# Mutating a minibinder against tRNA-uridine aminocarboxypropyltransferase

The binder covers a surface of helices and loops where charged side chains mix with nonpolar patches. This surface belongs to a tRNA-uridine aminocarboxypropyltransferase from Oceanospirillales, possibly one domain of the full protein.

Target sequence: MSSEFVQKRRHCEQCRRPLSVCLCPYIHVFSSPVELIIWQDPTEARHPLSTAPLLHKSIAGSRLLVADCLQPQDIFAAGEQSTTALLYPFTHKPALAENARIHIRQLLILDGTWRKVRRLLHLNPWLNDLPHIVLTPQQPSGYAIRASQQCGGLSTIEAGVSALQWLDPSQDYQPVLRVLNRMVEVQQGFGHKG

Starting binder, 83 residues: NNYSKIEKEEEFTYKGYKVKAVLFSDGGVDISIYKPKEEYDWVAVGRIDVDFETKEIEGATFFNPDIEELSEEIIEKALELLK

The two are predicted to dock like this:
């Protein structure tokens, strides 16, 4: 009679979450001709429900930056800033025209609530000079109930998928959201009797 | 580079949930809601972001309606403790 391995209460070697809530098997890495850069507010990085790390792991070669302040040279190689679009709904200038999207090689996403994103813009005023993308959601978010909807009501992973889809219509990015669906299923399993 | 400074933190239990509330120097309040998974483990099941002065909800994530129904009570208690 061979002995059984005791594998309970182990954590995933890659994500460090308990195996019962590990999302790694649901992450499928996609390549994109548009480089994805996620700039996460430091207070948002502390939050256990952030979807920015899931988006980062899903897009090959993407970067996840956590900082209050960055200069363009901290982010961009020479020439990259001029082909970067920011996903943010500025109201004082026109959004990137559809016919200009072919010139964009980098997508920059700011991760946080409206307050945290406005703080990043305040601390880093050069962000206001970037071309920007505004997306209008076509369906409700699949990520839980939201009480206030200032960023279109999308989680960061949903917003990133929508922006990448708009910038690169040659691919279907929807499968990236598979990991989000699994995360929701796992979290809802803890909603039984309080 | 100092705008994310924590001004005050409070933690409490409410109807079986553990709640952590953090007030930041810019007036933002991050509320995190946890439920026990196993004897000593807690798992996040919701978040609420509010403005301390105006009490407006700036963002919320709930994984079931039970937490959403309690959200006003959780916010009230969190903001009172952070005063």
């Amino acid at each position: 009679m061979s002995s059984e391995f005791v594998q309970k209460r182990r954590h995933c070697e890659q994500c460090r979450r308990p195996l019962s809530v590990c999302l790694c098997p649901y992450i499928h890495v996609f390549s994109s001709p548009v480089e994805l850069i996620i700039w996460q507010d430091p207070t948002e990085a502390r939050h256990p429900l952030s979807t920015a790390p899931l988006l980062h792991k899903s897009i090959a070669g993407s970067r996840l930056l956590v900082a209050d302040c960055l200069q363009p040279q901290d982010i961009f190689a020479a020439g990259e800033q001029s082909t970067t679009a920011l996903l943010y709904p500025f109201t004082h200038k026109p959004a990137l025209a559809e016919n200009a999207r072919i010139h964009i090689r980098q997508l920059l996403i700011l991760d946080g609530t409206w307050r945290k994103v406005r703080r990043l813009l305040h601390l880093n005023p050069w962000l206001n000079d970037l071309p920007h993308i505004v997306l209008t959601p076509q369906q409700p978010s699949g990520y839980a109930i939201r009480a206030s909807q200032q960023c279109g009501g999308l989680s960061t992973i949903e917003a990133g998928v929508s922006a990448l889809q708009w910038l690169d219509p040659s691919q279907d990015y929807q499968p990236v959201l598979r990991v989000l669906n699994r995360m929701v299923e796992v979290q809802q399993g803890f909603g039984h009797k309080g | 580079n100092n705008y994310s400074k924590i001004e005050k933190e409070e933690e409490f239990t409410y109807k079986g949930y553990k709640v952590k509330a953090v007030l930041f120097s810019d007036g933002g309040v991050d509320i995190s809601i946890y439920k026990p998974k196993e004897e000593y483990d807690w798992v996040a099941v919701g978040r609420i972001d509010v403005d301390f002065e105006t009490k407006e909800i700036e963002g919320a994530t709930f994984f079931n309606p039970d937490i959403e129904e309690l959200s006003e009570e959780i916010i009230e208690k969190a903001l009172e403790l952070l005063k």

Nothing here was measured experimentally; both structures and binding effects are computed predictions.

The binder meets the target with its strands and loops. Several of its acidic residues face target Arg115 and Lys116, its Ser32 and Arg47 hydrogen-bond to target His47, and its Phe62 pairs backbones with target Ile145. All mutations are in the binder, and each mutant is built on and compared with the running best, initially the starting design.

## Ile6Arg/Gly27Leu/Glu58Leu

Glu58, on strand 5, forms a salt bridge with target Arg115, which Gly27 grazes. Ile6 has no steady contact. What follows from replacing all three?

Prediction: Computed binding goes down, so the starting design stays. Leu58 still rests against target Arg115 but cannot pair with its charge, and binder Asp26 and Asp51 lose bonds to that arginine. Removing the acid may be responsible, although it is not tested alone.

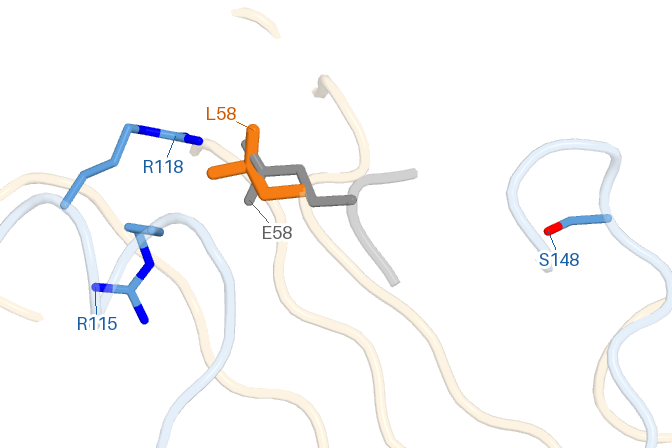
Glu58Leu near target Arg115, with the old side chain gray, the new one orange and target residues blue. In every panel, a dashed line is a polar contact in that particular model; the text counts only contacts that most of the models share.

## Val22Thr/Asp30Glu/Ser32Leu

On strand 3, Asp30 pairs with target Lys116 and Ser32 hydrogen-bonds to target His47, while Val22 on strand 2 lacks a steady partner. How does this trio of mutations fare?

Prediction: Predicted binding is essentially unchanged, and the mutant is set aside. Glu30 keeps its bridge and reaches target Arg46 and His47, but approaches the target's acidic Glu44. Leu32 trades a hydrogen bond for packing on target His47 and Pro48. Gains and costs may cancel.

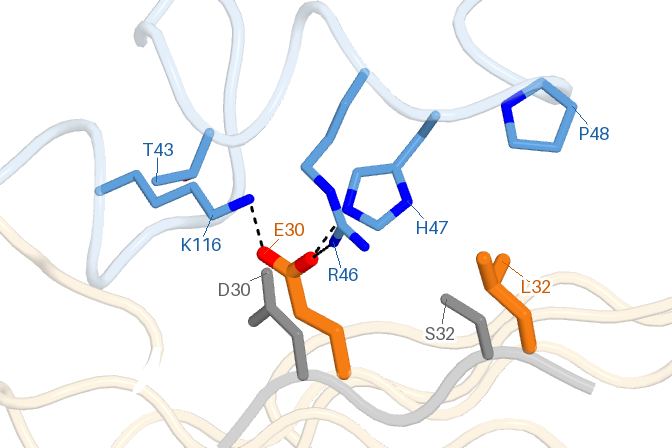
Asp30Glu/Ser32Leu with target Arg46, His47, Pro48 and Lys116.

## Lys37Arg/Ala44Ser/Gly46Tyr

Lys37 lies against target Phe190. On strand 4, Ala44 touches target Pro48 and Leu49, and Gly46 brushes the latter. What do larger side chains do here?

Prediction: The result is a predicted loss, and none is kept. Arg37 retains target Phe190, but Ser44 loses target Leu49, which Tyr46 hardly touches. Binder Phe62 also loses its backbone bond. A hydroxyl may suit the nonpolar patch poorly, though the three effects cannot be separated.

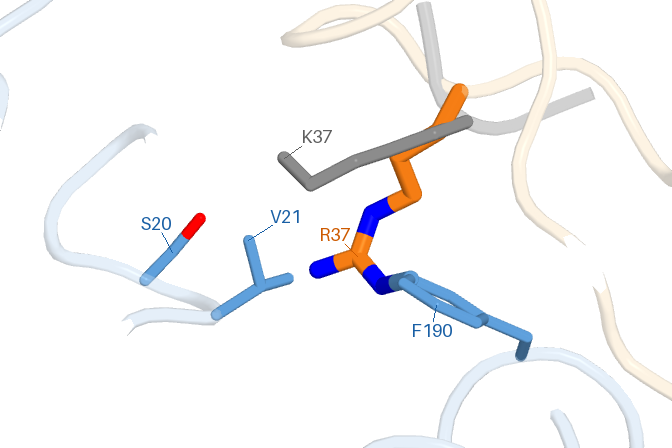
Lys37Arg beside target Ser20, Val21 and Phe190.

## Asn1Gln/Glu58Tyr/Glu68Met

Asn1 has no steady contact, Glu58 bridges to target Arg115, and Glu68 in the binder's helix grazes target Ile145. Which way does this mutant move?

Prediction: Predicted binding is weaker, and the starting design remains. Met68 packs against target Ile145 and Arg146, while Tyr58 touches target Arg115 without a salt bridge. Both mutants lacking Glu58 rearrange the bonds around that arginine, suggesting that the charge matters.

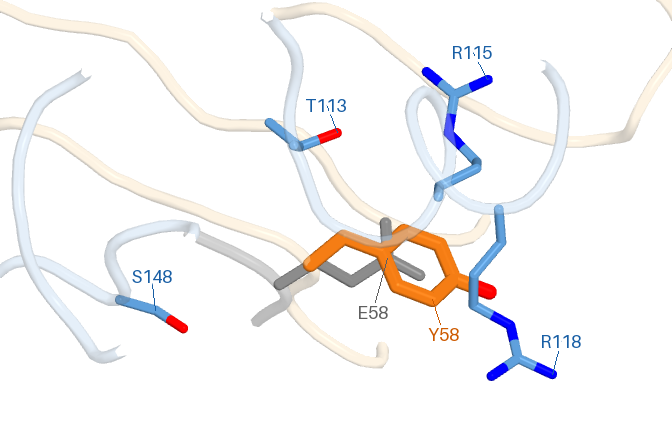
Glu58Tyr with target Thr113, Arg115, Arg118 and Ser148.

## Ser32Arg

Ser32 hydrogen-bonds to target His47 from strand 3. What happens with arginine in its place?

Prediction: There is a large predicted loss, and serine stays. No bound arrangement is modelled with confidence, so contacts cannot explain it. Since leucine was tolerated in combination, arginine's length or positive charge is a plausible cause.

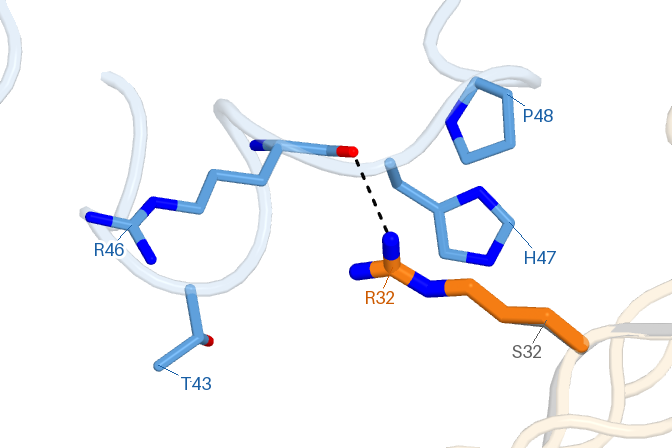
Ser32Arg with target Thr43, Arg46, His47 and Pro48.

## Phe62Tyr

Phe62, on strand 5, shares a backbone hydrogen bond with target Ile145. Does adding a hydroxyl to its ring matter?

Prediction: Computed binding goes up, making this the running best. Tyr62 keeps the backbone bond and now also packs against target Ile145. A closer fit to this target loop may explain the gain.

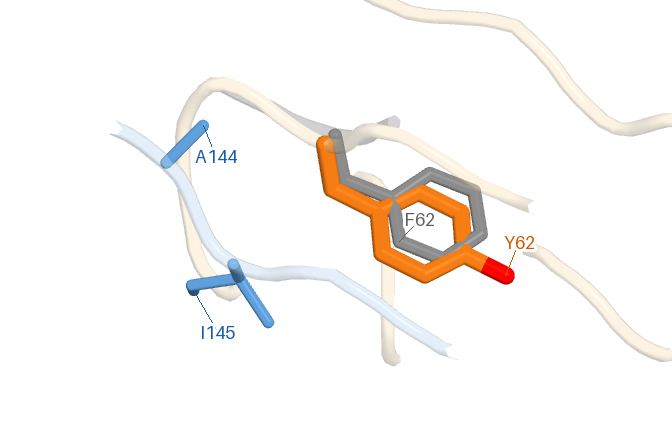
Phe62Tyr beside target Ala144 and Ile145.

## Ala44Tyr

Ala44 sits against target Pro48 and Leu49. How does an aromatic ring compare with its methyl group?

Prediction: Predicted binding is reduced, so alanine is retained. Tyr44 keeps both contacts and adds a backbone hydrogen bond to target Gln187, but binder Tyr34 loses its hold on target Pro48. The ring may crowd its neighbor; a new bond need not mean a net gain.

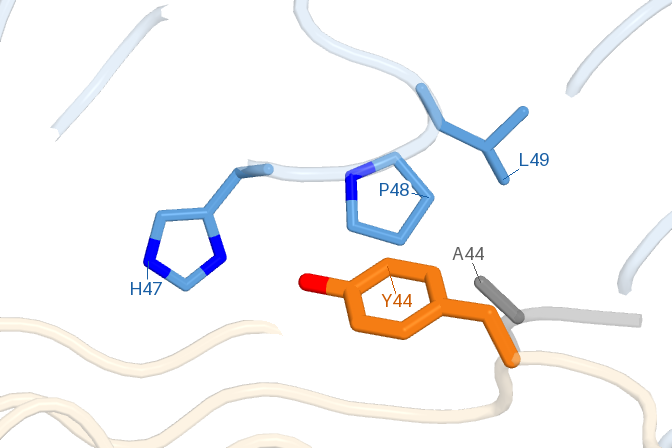
Ala44Tyr with target His47, Pro48 and Leu49.

## Asp26Tyr/Tyr40Glu/Ala60Gln

The backbone of loop residue Asp26 bonds to target Arg115. Tyr40 only skims target Arg10, as Ala60 does target Ile145 through Ala147. What is the combined effect?

Prediction: Computed binding holds about level, and the running best stands. Tyr26 preserves the backbone bond, which needs no particular side chain, and packs against the same arginine. Gln60 touches target Arg146 and pairs backbones with target Ser148. These contacts do not explain the lack of gain.

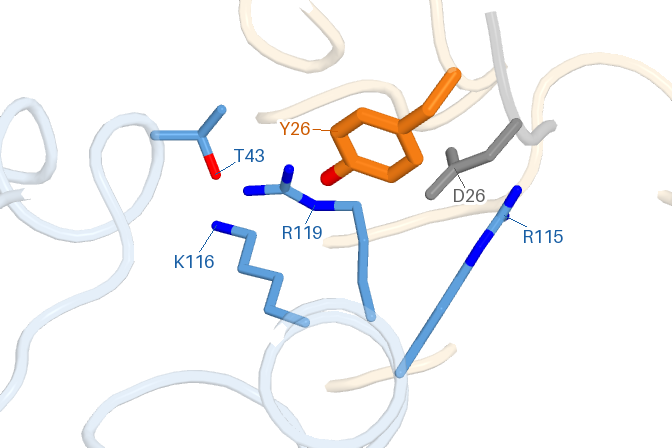
Asp26Tyr near target Arg115, Lys116 and Arg119.

## Lys37Ile

Lys37, on strand 3, leans on target Phe190. What does a branched, uncharged side chain do here?

Prediction: It brings a predicted gain and joins the running best. Ile37 packs against target Pro18. This nonpolar part of the target probably suits a compact hydrocarbon better than a flexible, charged lysine.

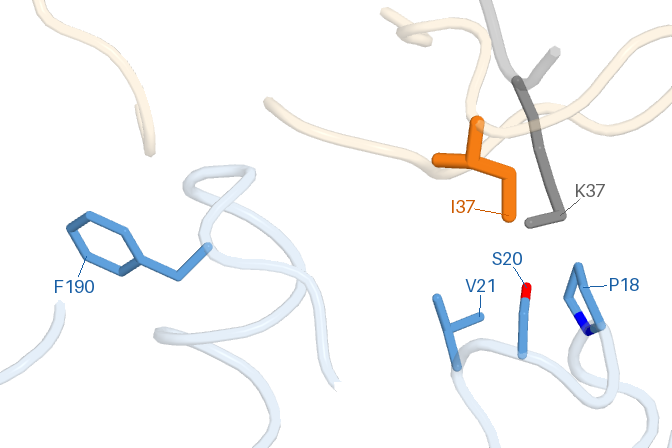
Lys37Ile with target Pro18, Ser20, Val21 and Phe190.

## Arg47Glu

Arg47, on strand 4, forms a salt bridge with target Glu44 and bonds to target His47, but lies near the target's positive Lys116. What does reversing its charge do?

Prediction: Predicted binding is far weaker, and arginine stays. Glu47 still bonds to target His47 and adds packing on target Leu49, yet now faces target Glu44 with a like charge. Turning that attraction into repulsion likely outweighs any relief near the lysine.

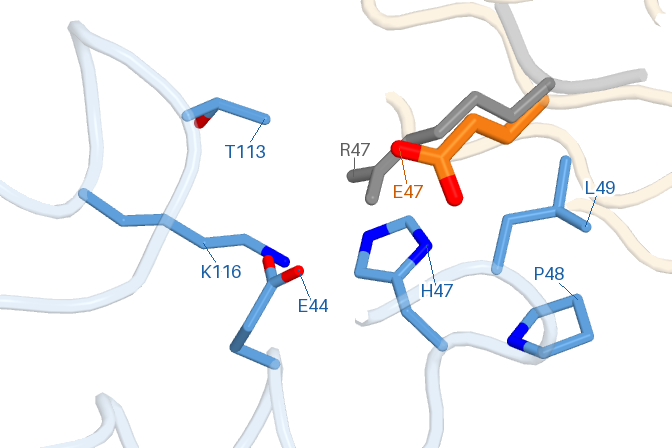
Arg47Glu among target Glu44, His47, Leu49 and Lys116.

## Tyr3Lys/Val43Leu

Tyr3, in the N-terminal loop, now touches target Asp68 and Cys69. Val43, on strand 4, scarcely reaches target Arg17, Val21 and Gln187. How does the double mutant compare?

Prediction: Predicted binding is improved, and both mutations carry forward. Leu43 packs against target Gln187, Lys3 stays on target Asp68, and binder Asp41 gains a hydrogen bond to target His11. Leucine's extra reach may fill a gap, but neither mutation is isolated.

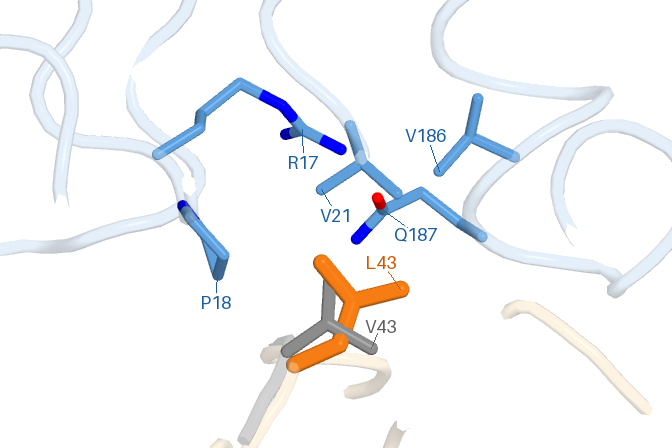
Val43Leu near target Arg17, Val21 and Gln187.

## Ile6Leu/Phe63Lys

Ile6 brushes target Arg46, while loop residue Phe63 nestles among target Leu49, Ala144, Val184, Gln187 and Gln188. What comes of changing both?

Prediction: Computed binding barely moves, and neither is adopted. Lys63 leaves target Leu49 but reaches target Gly142 and Tyr143, and its backbone bonds to target Gln188. New backbone bonding may offset lost aromatic packing.

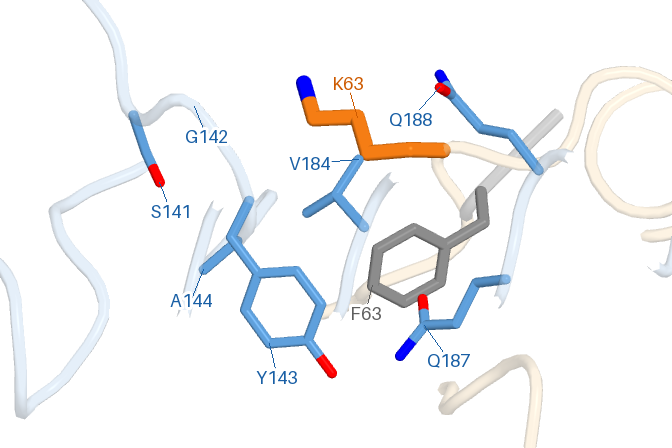
Phe63Lys with target Gly142, Tyr143, Val184 and Gln188.

## Lys3Trp

Lys3 rests against target Asp68. Does tryptophan change the picture?

Prediction: Predicted binding is about the same, so lysine remains. Trp3 lies against target Arg119 and His122 instead, and binder Ser4 bonds to target Asp68. This loop seems to have comparable alternative ways to meet the target.

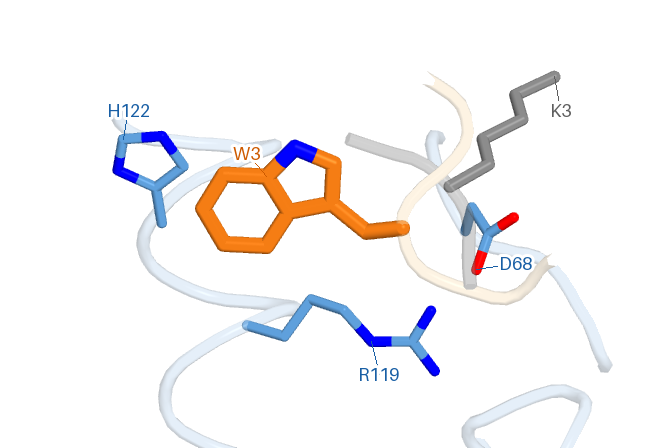
Lys3Trp with target Asp68, Arg119 and His122.

## Ser4Met/Phe24Leu/Tyr40Asp

Ser4 touches target Arg119, Phe24 on strand 2 touches target Thr43, and loop residue Tyr40 has no steady partner. What do these replacements yield?

Prediction: Predicted binding is stronger, giving a new running best. Met4 spans target Thr43 and Arg119, with a backbone bond to target Asp68. Leu24 keeps target Thr43, Asp40 makes no steady contact, and binder Tyr62 gains a backbone bond with target Arg146. Added packing may help, but the credit belongs to the set.

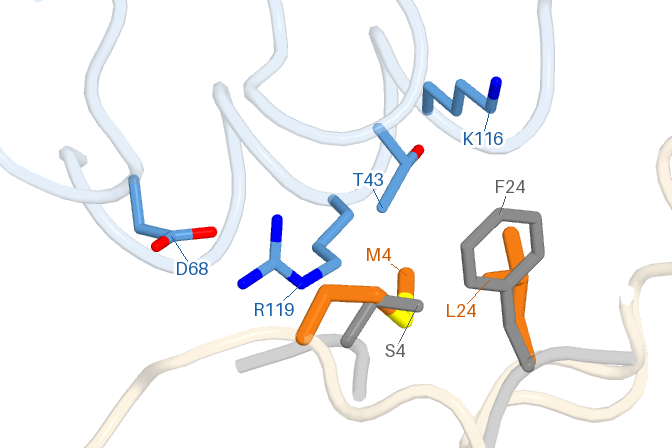
Ser4Met/Phe24Leu near target Thr43, Asp68 and Arg119.

## Met4Asp

Met4 contacts target Thr43, Asp68 and Arg119. How does a short acid fare instead?

Prediction: There is no clear predicted gain or loss, and methionine is kept. Asp4 has no steady contact and binder Asn2 loses contacts too, while binder Glu39 gains a salt bridge with target Arg10. Either that bridge compensates, or methionine contributes less than its contacts suggest.

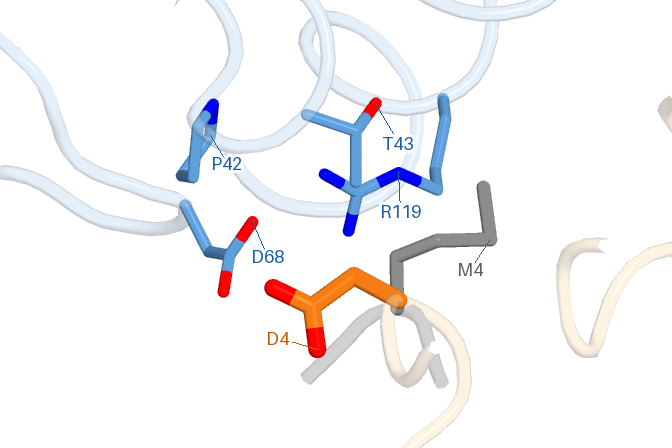
Met4Asp with target Pro42, Thr43, Asp68 and Arg119.

## Met4Leu

Met4 packs against target Thr43 and Arg119, and its backbone bonds to target Asp68. What changes with leucine?

Prediction: Computed binding is roughly unchanged, so methionine stays. Leu4 keeps the packing without the backbone bond. Together with the aspartate result, this suggests that position 4 is permissive.

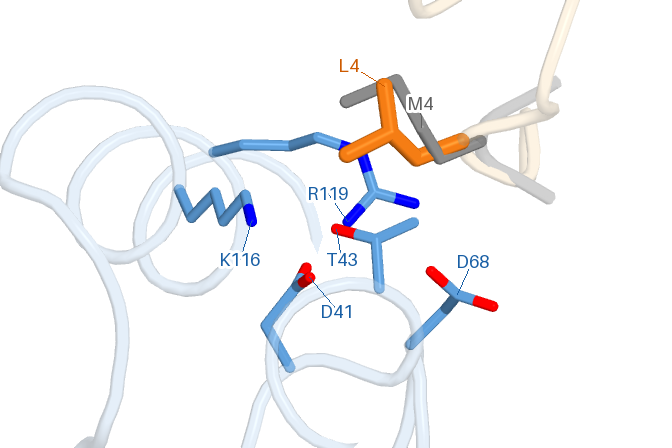
Met4Leu beside target Thr43, Asp68 and Arg119.

## What this target wants from a binder

The overall best carries Tyr3Lys/Ser4Met/Phe24Leu/Lys37Ile/Tyr40Asp/Val43Leu/Phe62Tyr. Its predicted binding is far stronger than the starting design's, and its interface is modelled with confidence.

Final binder: NNKMKIEKEEEFTYKGYKVKAVLLSDGGVDISIYKPIEEDDWLAVGRIDVDFETKEIEGATYFNPDIEELSEEIIEKALELLK

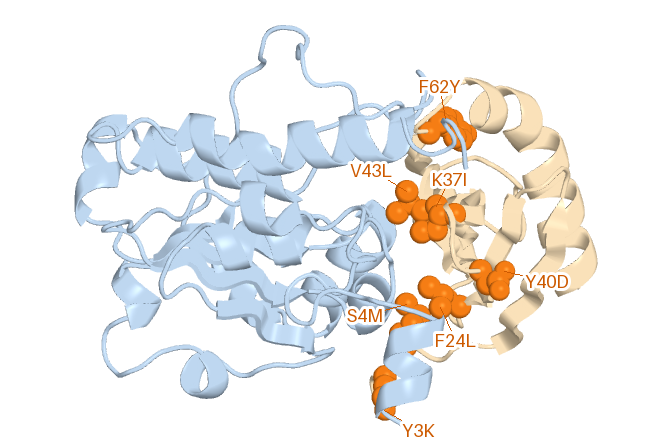
The final complex, with the target pale blue, the binder pale orange and side chains that differ from the start as orange spheres.

The predictions favor a polar center with matched charges: binder Arg47 against target Glu44, a small residue such as Ser32 at target His47, and acids at binder positions 30, 51 and 58 facing target Lys116 and Arg115. Support for the acids comes only from contacts and combined mutants.

Around that center, they favor well-fitted packing. Binder Ile37 against target Pro18 and Phe190, and binder Tyr62 along target Ile145 and Arg146, each give a predicted gain alone. Binder Leu43 belongs to a favorable pair, and a small Ala44 suits target Pro48 and Leu49. Binder positions 3 and 4 tolerate varied side chains.

The predictions argue most strongly against arginine at binder position 32 and glutamate at 47. They also disfavor tyrosine at 44 and, less certainly, removing the acid at 58.